# Tuning a nanobody against a Pseudomonas DUF1652 protein

The starting design is a 124-residue nanobody that sits against a mostly helical surface of its target, a DUF1652 domain-containing protein from an unclassified Pseudomonas. The target sequence may be just one domain of that protein. Every structure here is a model, and every binding outcome is a prediction rather than a measurement.

Target: MFLSALELRNIIESSFLPKRCQCTLSPDLSMTVKVYSDRETDHLDLFVTGIDAQRLNGCREIKELLVGLRSDLEHHVIEHPYSSKSKAH

Starting nanobody: QVQLQESGGGLVQAGGSLRLSCTVSGRTSSKSELGWFRQAAGKGREFVAAMIEFLDLTYHTDSVKGRFTISKDSAKNTMYLQMNSLKPEDTAVYYCAHHSFSSPGPLSEDSMNWGQGTQVTVSS

Here is the predicted structure of the unmutated complex.
């Protein structure tokens, strides 16, 4: 039910291994996810902003986030603000 | 300390099946990830599949999706990788790995606990 900010970050970051992933949380509880290329550079494969961490309060919400982020990565949607209904193309 | 022991590797013909086991011992928590990685000769270690038990959540790399299934027997504290429709390209040393979500540092290959590996060889 309740995850610490550290635990939530680790869950999100682990889902993209071996790619390097940086998940950060701002003071207003807006979360940003960066997924870097495997090519040893600081190129981003994914940069999603505006994730409302307060709404990530259950397994379903966390699963939906992860599925959406992985879909965005797969479809090469590199940079966008987050939408919980992101029918990602 | 978490200790991981892989078993079940071997030689199998293409199209065959193997089931790998990873027995986990030592101090663990439910807020952790268990996974399978593999390393072919001369290549880097690549992700195969992982699970986060308390979320009932699994991931597979695309090349094994539909062929490999990750599962766990909690009573035996053993994770499995069922490998079906094996191809010569699946030949590698397979490692199980563990990571706690309570760890304060960034996640990387170096922050994970690794088993010693089990060889899988798929002949044509």
């Amino acid at each position: 039910m309740f995850l610490s900010a550290l635990e939530l970050r680790n869950i999100i970051e682990s889902s993209f291994l071996p790619k390097r992933c940086q998940c950060t949380l701002s003071p207003d509880l807006s979360m940003t996810v960066k997924v870097y290329s495997d090519r040893e550079t600081d190129h981003l494969d994914l940069f999603v902003t505006g994730i409302d961490a307060q709404r990530l309060n259950g397994c379903r919400e966390i699963k939906e986030l992860l599925v959406g982020l992985r879909s965005d990565l797969e479809h090469h949607v590199i940079e966008h603000p987050y939408s919980s209904k992101s029918k990602a193309h | 300390q978490v200790q991981l022991q892989e078993s079940g590797g071997g030689l199998v013909q293409a199209g065959g099946s193997l089931r790998l086991s990873c027995t986990v011992s030592g101090r663990t928590s439910s807020k952790s990830e268990l996974g399978w990685f593999r390393q072919a000769a001369g290549k880097g270690r690549e992700f195969v599949a992982a699970m986060i038990e308390f979320l009932d959540l699994t991931y597979h790399t695309d090349s094994v999706k539909g062929r490999f299934t990750i599962s766990k027997d909690s009573a035996k504290n053993t994770m499995y990788l069922q490998m079906n429709s094996l191809k010569p390209e699946d030949t590698a040393v397979y490692y199980c790995a563990h990571h706690s979500f309570s760890s304060p540092g960034p996640l990387s290959e170096d922050s994970m606990n690794w088993g010693q590996g089990t060889q899988v060889t798929v002949s044509s």

Residues are numbered straight along each chain, without an antibody numbering scheme. All three binding loops take part. In CDR1, K31 forms a salt bridge with target E7, and E33 hydrogen-bonds to target S14. In CDR2, F54 rests on target L3, L55 on target C59 and I62, and Y59 on target S15 and R70. CDR3 lays F101 across target E7, N10 and I11, with L107 and M112 reaching along the surface toward target L17.

Each trial makes one or more swaps in the parent sequence, the best design up to that point, and is judged against it.

1. Is binding predicted to be lost with F101R? Yes, it declines. In the parent, this CDR3 ring covers target E7, N10 and I11, while its backbone hydrogen-bonds to N10. Arginine might seem a natural partner for the acidic E7, but the variant has no reliable modelled pose. A plausible reading is that a charged group makes a poor cover for the nonpolar I11. F101 stays.

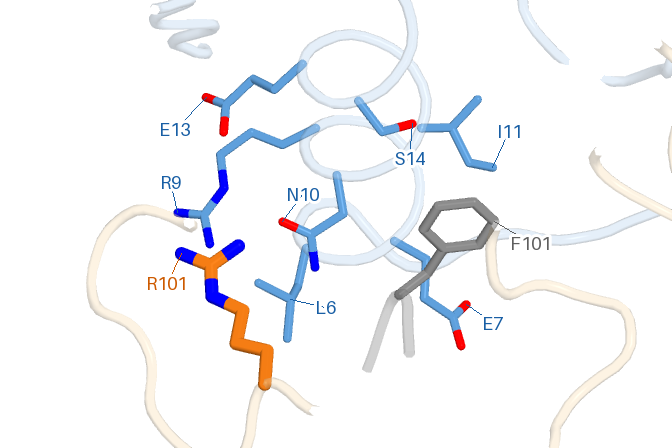
F101R laid onto the parent's pose near target E7, N10 and I11, with the old side chain gray, the new one orange and target residues blue. Throughout, dashed lines are the polar contacts of just the one model drawn; some don't hold up in repeat predictions, and the text doesn't count them.

2. Do L55W, F101N and P104W give better predicted affinity than the parent sequence has? No, much poorer. L55 in CDR2 fits against target C59 and I62, F101 covers target I11, and P104 in CDR3 only grazes target L6. The swaps add two bulky rings and make a nonpolar contact polar. The model finds no convincing placement, and the blame cannot be divided among them.

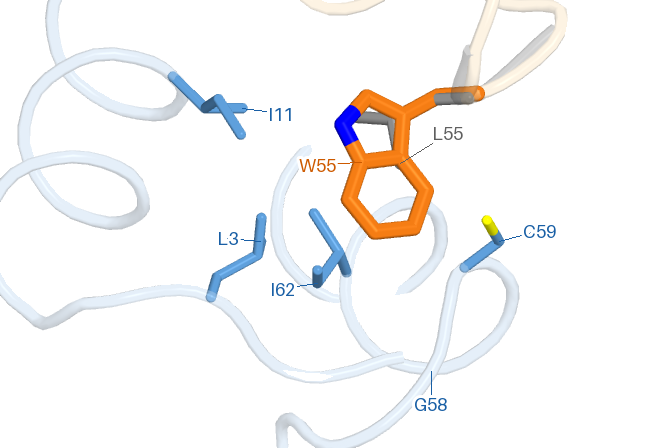
L55W laid onto the parent's pose near target C59 and I62.

3. Are Y59D, S103R and M112E expected to increase affinity? No; little change is expected. D59 only brushes the region around target S15 and R70 where the tyrosine lay, and E112 lets go of target L17. R103 keeps its backbone hydrogen bond to target N10, which needs no particular side chain. Meanwhile, framework F47 picks up target L17 and P18, and binder I52 meets target S15, perhaps offsetting the losses. The parent is kept.

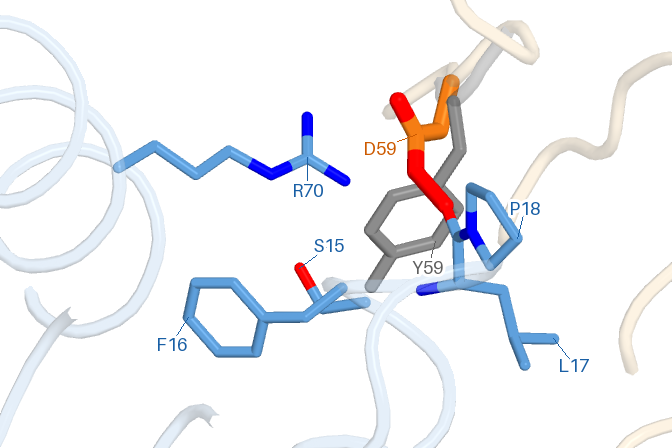
Y59D near target S15, L17 and R70, with the parent laid onto the variant's pose.

4. Does F101V cost any predicted binding? No, binding is gained. Valine gives up the ring's packing against target N10 but keeps the backbone hydrogen bond to it, and still touches target E7 and I11. Binder I52 now packs against I11 too. It appears that a small nonpolar side chain can serve here when a neighbour shares the job. F101V enters the parent sequence.

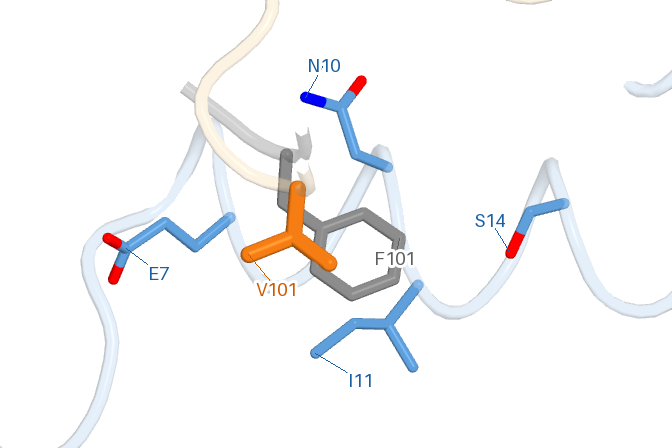
F101V beside target E7, N10, I11 and S14.

5. Do F54I, S102N and G105N improve on the parent's predicted affinity? No, it is far poorer. The parent rests F54 on target L3 and hydrogen-bonds S102 to target E7, while G105 lies lightly against target R9 and N10. The variant cannot be placed with confidence. Losing the CDR2 ring or disturbing the turn of CDR3 could each matter, but this trial does not separate them.

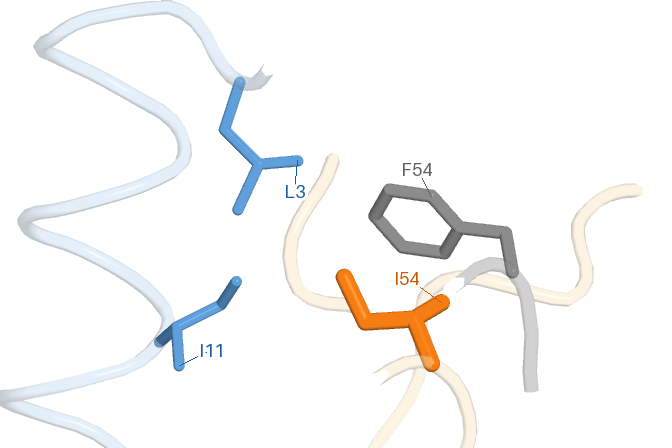
F54I beside target L3 and I11.

6. Is M112F expected to raise affinity? No; a decrease is expected. Phenylalanine packs against target L17 just as methionine does, but binder H99 loses both its hydrogen bond and its packing with target S14. The stiffer ring may unsettle nearby parts of CDR3 in this sequence without adding a contact of its own. The parent keeps M112.

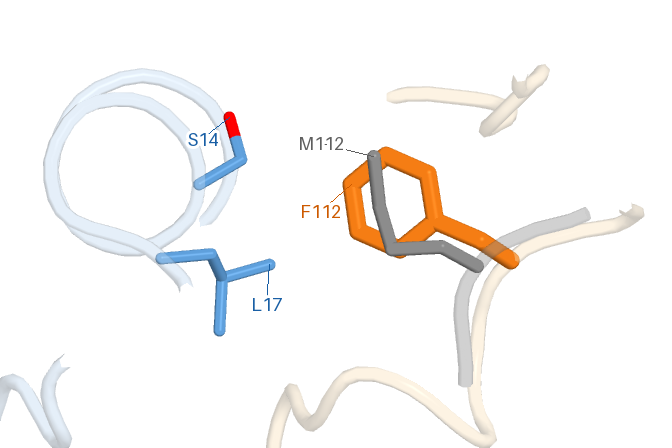
M112F beside target S14 and L17.

7. Does predicted binding suffer with L107H? Yes, it weakens. Leucine lies against target N10 and S14. Histidine hydrogen-bonds to N10 and reaches target E13, but leaves S14, and binder H99 also loses its hydrogen bond to that serine. The new polar contact apparently does not repay the looser hold on S14, and the swap is dropped.

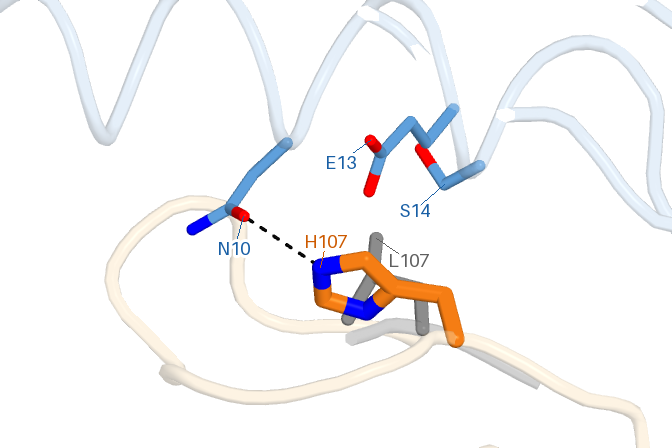
L107H beside target N10, E13 and S14.

8. Do I52T, L55T and Y59F give this binder better predicted affinity? No, far poorer. All three sit in CDR2, where I52 touches target I11, L55 touches target F2 and C59, and Y59 lies across target S15, L66 and R70. The threonines offer less nonpolar surface, and phenylalanine lacks tyrosine's hydroxyl. No dependable pose emerges, so their separate effects are unknown.

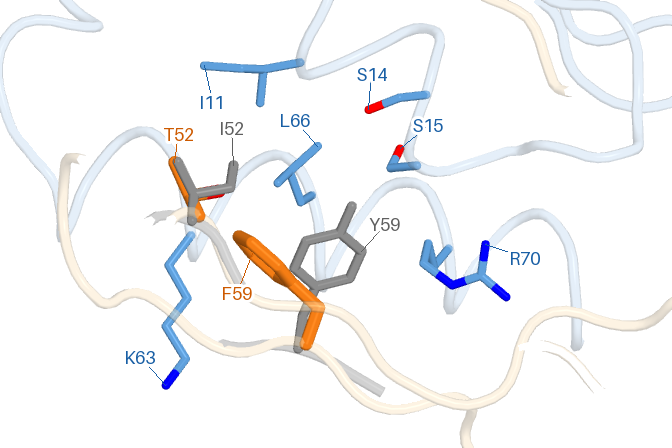
Y59F and I52T laid onto the parent's pose near target I11, S15, L66 and R70.

9. Should F54I, S103A and P104A be expected to increase affinity? No; a decrease is expected. I54 touches target F2 instead of L3. A103 retains the backbone hydrogen bond to target N10, but A104 loses the one proline makes to target R9, and binder H99 comes away from target S14. Removing proline may loosen CDR3, although the CDR2 swap could also contribute. None is kept.

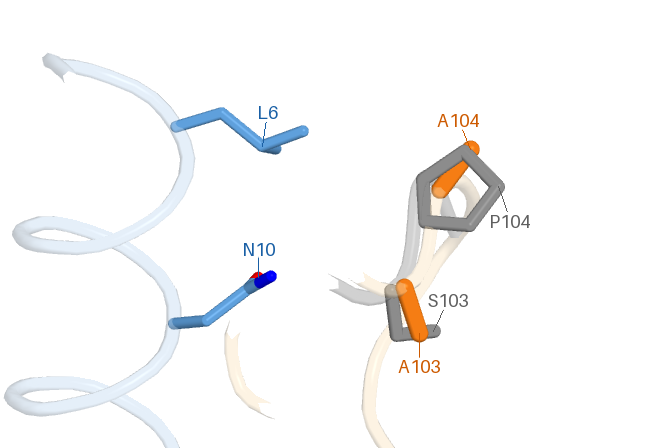
S103A and P104A beside target L6 and N10.

10. Is predicted binding lost with E33L, V101F and M112F? No, it is gained. In CDR1, L33 replaces a hydrogen bond to target S14 with packing against it. The restored F101 again covers target N10 as well as E7 and I11. F112 only skims target L17, while framework F47 settles onto L17 and P18.

Trading a charge at the interface for a nonpolar contact is an appealing explanation, especially as the other two swaps go against earlier results. But E33L is never tested alone, so the gain belongs to the combination. All three pass into the parent sequence.

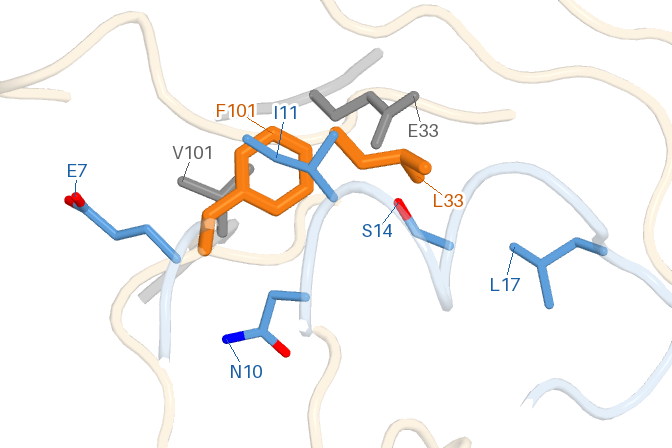
V101F and E33L beside target E7, N10, I11, S14 and L17.

11. Does L55M give better predicted affinity than the parent has? No, about equal. Methionine keeps leucine's contacts with target C59, I62 and K63, including the backbone hydrogen bond to K63, and also reaches target I11. Elsewhere, binder P104 gains a backbone bond to target R9, while L107 slips off target S14. The site seems to accept either flexible, nonpolar side chain, and L55 stays.

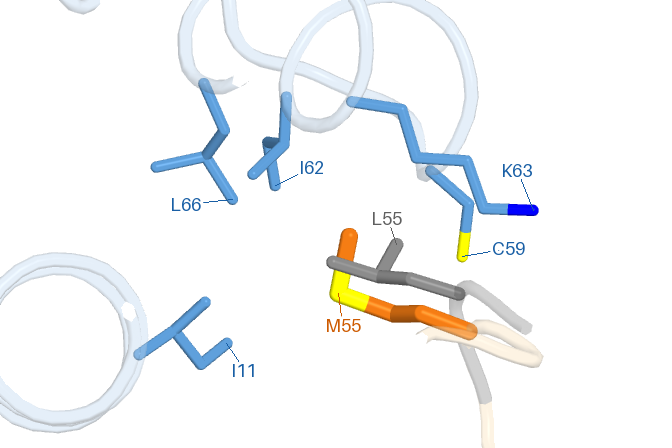
L55M beside target I11, C59, I62 and K63.

12. Are D56N, F101D and L107Y expected to strengthen binding? No; a large decrease is expected. Position 56 makes only glancing contact with target K63 either way. D101 keeps the backbone bond to target N10, but abandons the ring's packing and puts a negative charge near target E7. Y107 shifts from target S14 toward E13, and binder H99 loses its hydrogen bond to N10. Charge repulsion is a likely contributor, though it is not isolated here.

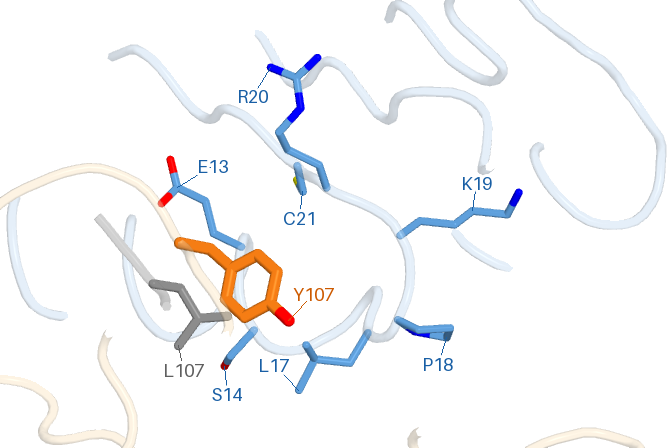
L107Y beside target E13, S14, L17 and P18.

13. Does L107P weaken predicted binding? No, it strengthens it. Leucine touches target S14 and L17 in this parent, whereas proline sits against target E13 and S14. Around it, binder L33 takes up L17, I52 meets S14, and Y59 gains a hydrogen bond to the S14 backbone. The compact proline may steady CDR3 and let the other loops close in. L107P is carried forward.

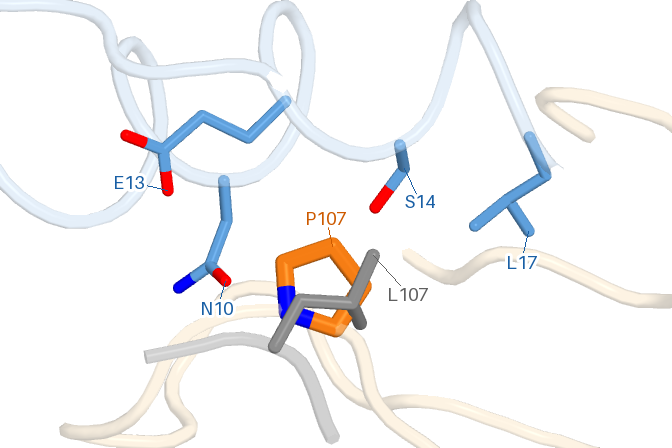
L107P beside target N10, E13, S14 and L17.

14. Does L33F improve on the parent's predicted affinity? No, it is poorer. The ring touches target S14 and L17, as leucine does, but its neighbours give ground. Binder F47 loses L17, I52 moves from S14 to S15, and Y59 stops packing against target F16. The extra bulk probably crowds a well-filled spot, and L33 remains.

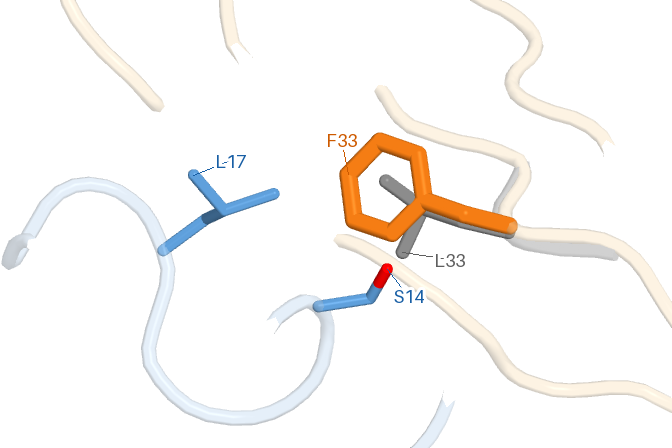
L33F beside target S14 and L17.

15. Is an increase in affinity expected from L33H? No; a decrease is expected. Histidine hydrogen-bonds to target S14 and touches S15, but gives up L17. Binder F47 loses target L17 and P18, I52 leaves S14, and framework D62 comes close to the like-charged target E74. Together with the previous trial, this suggests that a ring fits here less well than leucine, even when it brings a hydrogen bond.

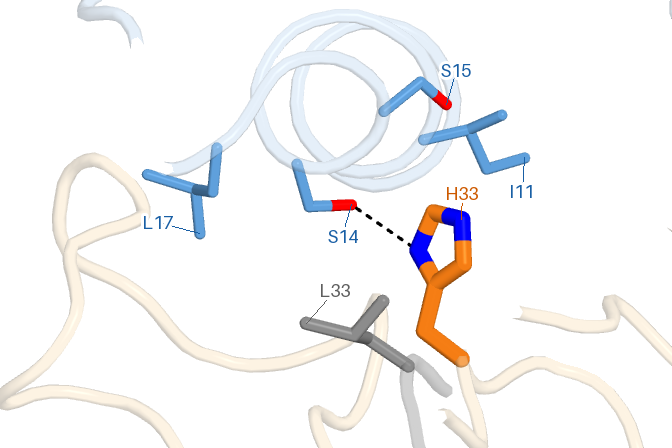
L33H beside target I11, S14, S15 and L17.

16. Is any predicted binding lost with S30D? No, it is preserved. Neither serine nor aspartate at this CDR1 position makes a lasting contact with the target, so the added charge presumably faces solvent. The parent is unchanged.

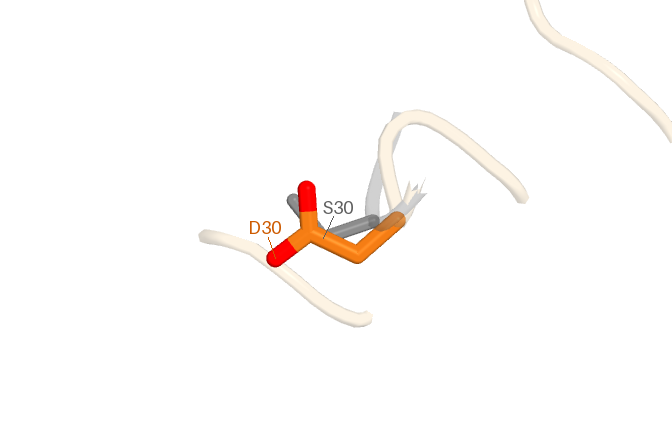
S30D, with no target residue close enough to be drawn.

17. Do L55Q, Y59W and P107Q give better predicted affinity than the parent sequence has? No, poorer. Q55 still lies against target C59 and adds packing with I62 and K63. W59 keeps a hydrogen bond to the backbone of target L17, but loses tyrosine's bonds to the S14 and F16 backbone. Q107 trades proline's packing for a hydrogen bond to target E13. The close fit around S14 and L17 seems to loosen, though no single swap can be blamed.

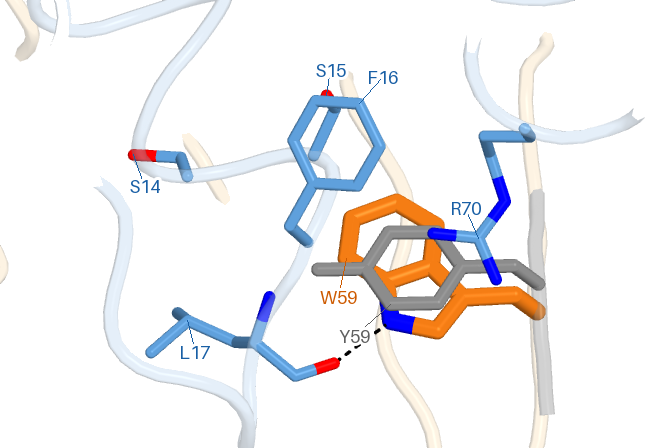
Y59W beside target S14, S15, F16, L17 and R70.

18. Is K31Y expected to increase affinity? No; essentially no change is expected. Lysine forms a salt bridge with target E7, hydrogen-bonds to the backbone of target F2 and packs against L3. Tyrosine keeps only the L3 contact, and binder F54, L57 and F101 also shed some packing. The contacts do not explain why this costs so little. K31 stays.

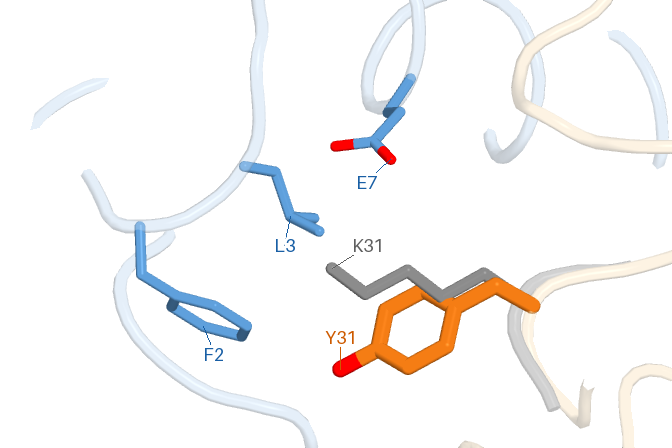
K31Y beside target F2, L3 and E7.

19. Does G105Q cost any predicted binding? No, it holds steady. Glycine sits at the fringe of the interface near target R9 and N10, and glutamine merely brushes N10. Binder D56 loses a backbone bond to target K63 and Y59 loses packing with target F16, with no evident penalty. The swap is not adopted.

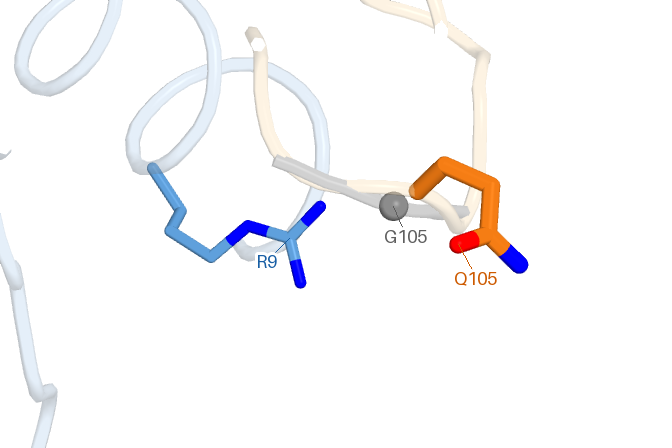
G105Q beside target R9.

The best design overall is the one from trial 13. It differs from the start by E33L, L107P and M112F, with position 101 back at phenylalanine. Its modelled interface is confident, and it is predicted to bind far better than the starting nanobody.

Final nanobody: QVQLQESGGGLVQAGGSLRLSCTVSGRTSSKSLLGWFRQAAGKGREFVAAMIEFLDLTYHTDSVKGRFTISKDSAKNTMYLQMNSLKPEDTAVYYCAHHSFSSPGPPSEDSFNWGQGTQVTVSS

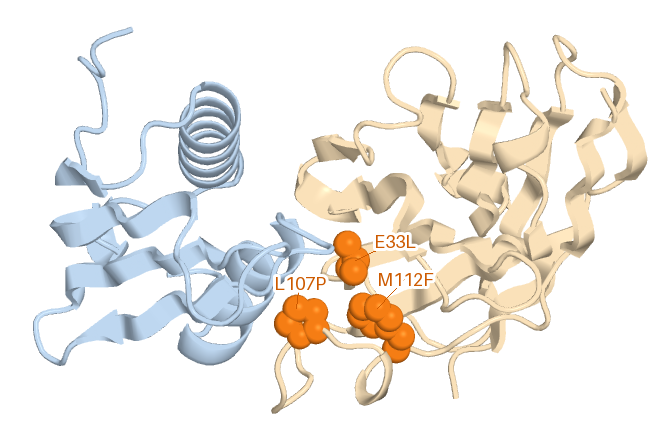
The whole final complex, with the target pale blue, the binder pale orange and the side chains that differ from the start as orange spheres.

So what does this target want? Along the helix carrying target E7, N10 and I11, the predictions favor a nonpolar side chain at binder position 101, either phenylalanine or valine. Every variant with a charged or polar residue there fares worse. The backbones of binder residues 101, 103 and 104 add hydrogen bonds to target N10 and R9.

Around target S14 and L17, the predictions favor compact, nonpolar packing: leucine rather than a ring at binder position 33, and proline rather than leucine or histidine at 107. These leave room for binder F47, I52 and Y59, whose tyrosine hydrogen-bonds to the target backbone. F112 also touches L17, but has no demonstrated benefit of its own.

Near target L3 and C59, the favored designs keep F54 and a leucine at 55, where methionine does about as well. Binder positions 30, 31 and 105 tolerate the single swaps tried without gaining from them. The things to avoid, on these predictions, are charge at 101, extra bulk at 33, and giving up close packing around target S14 and L17 for the sake of a hydrogen bond.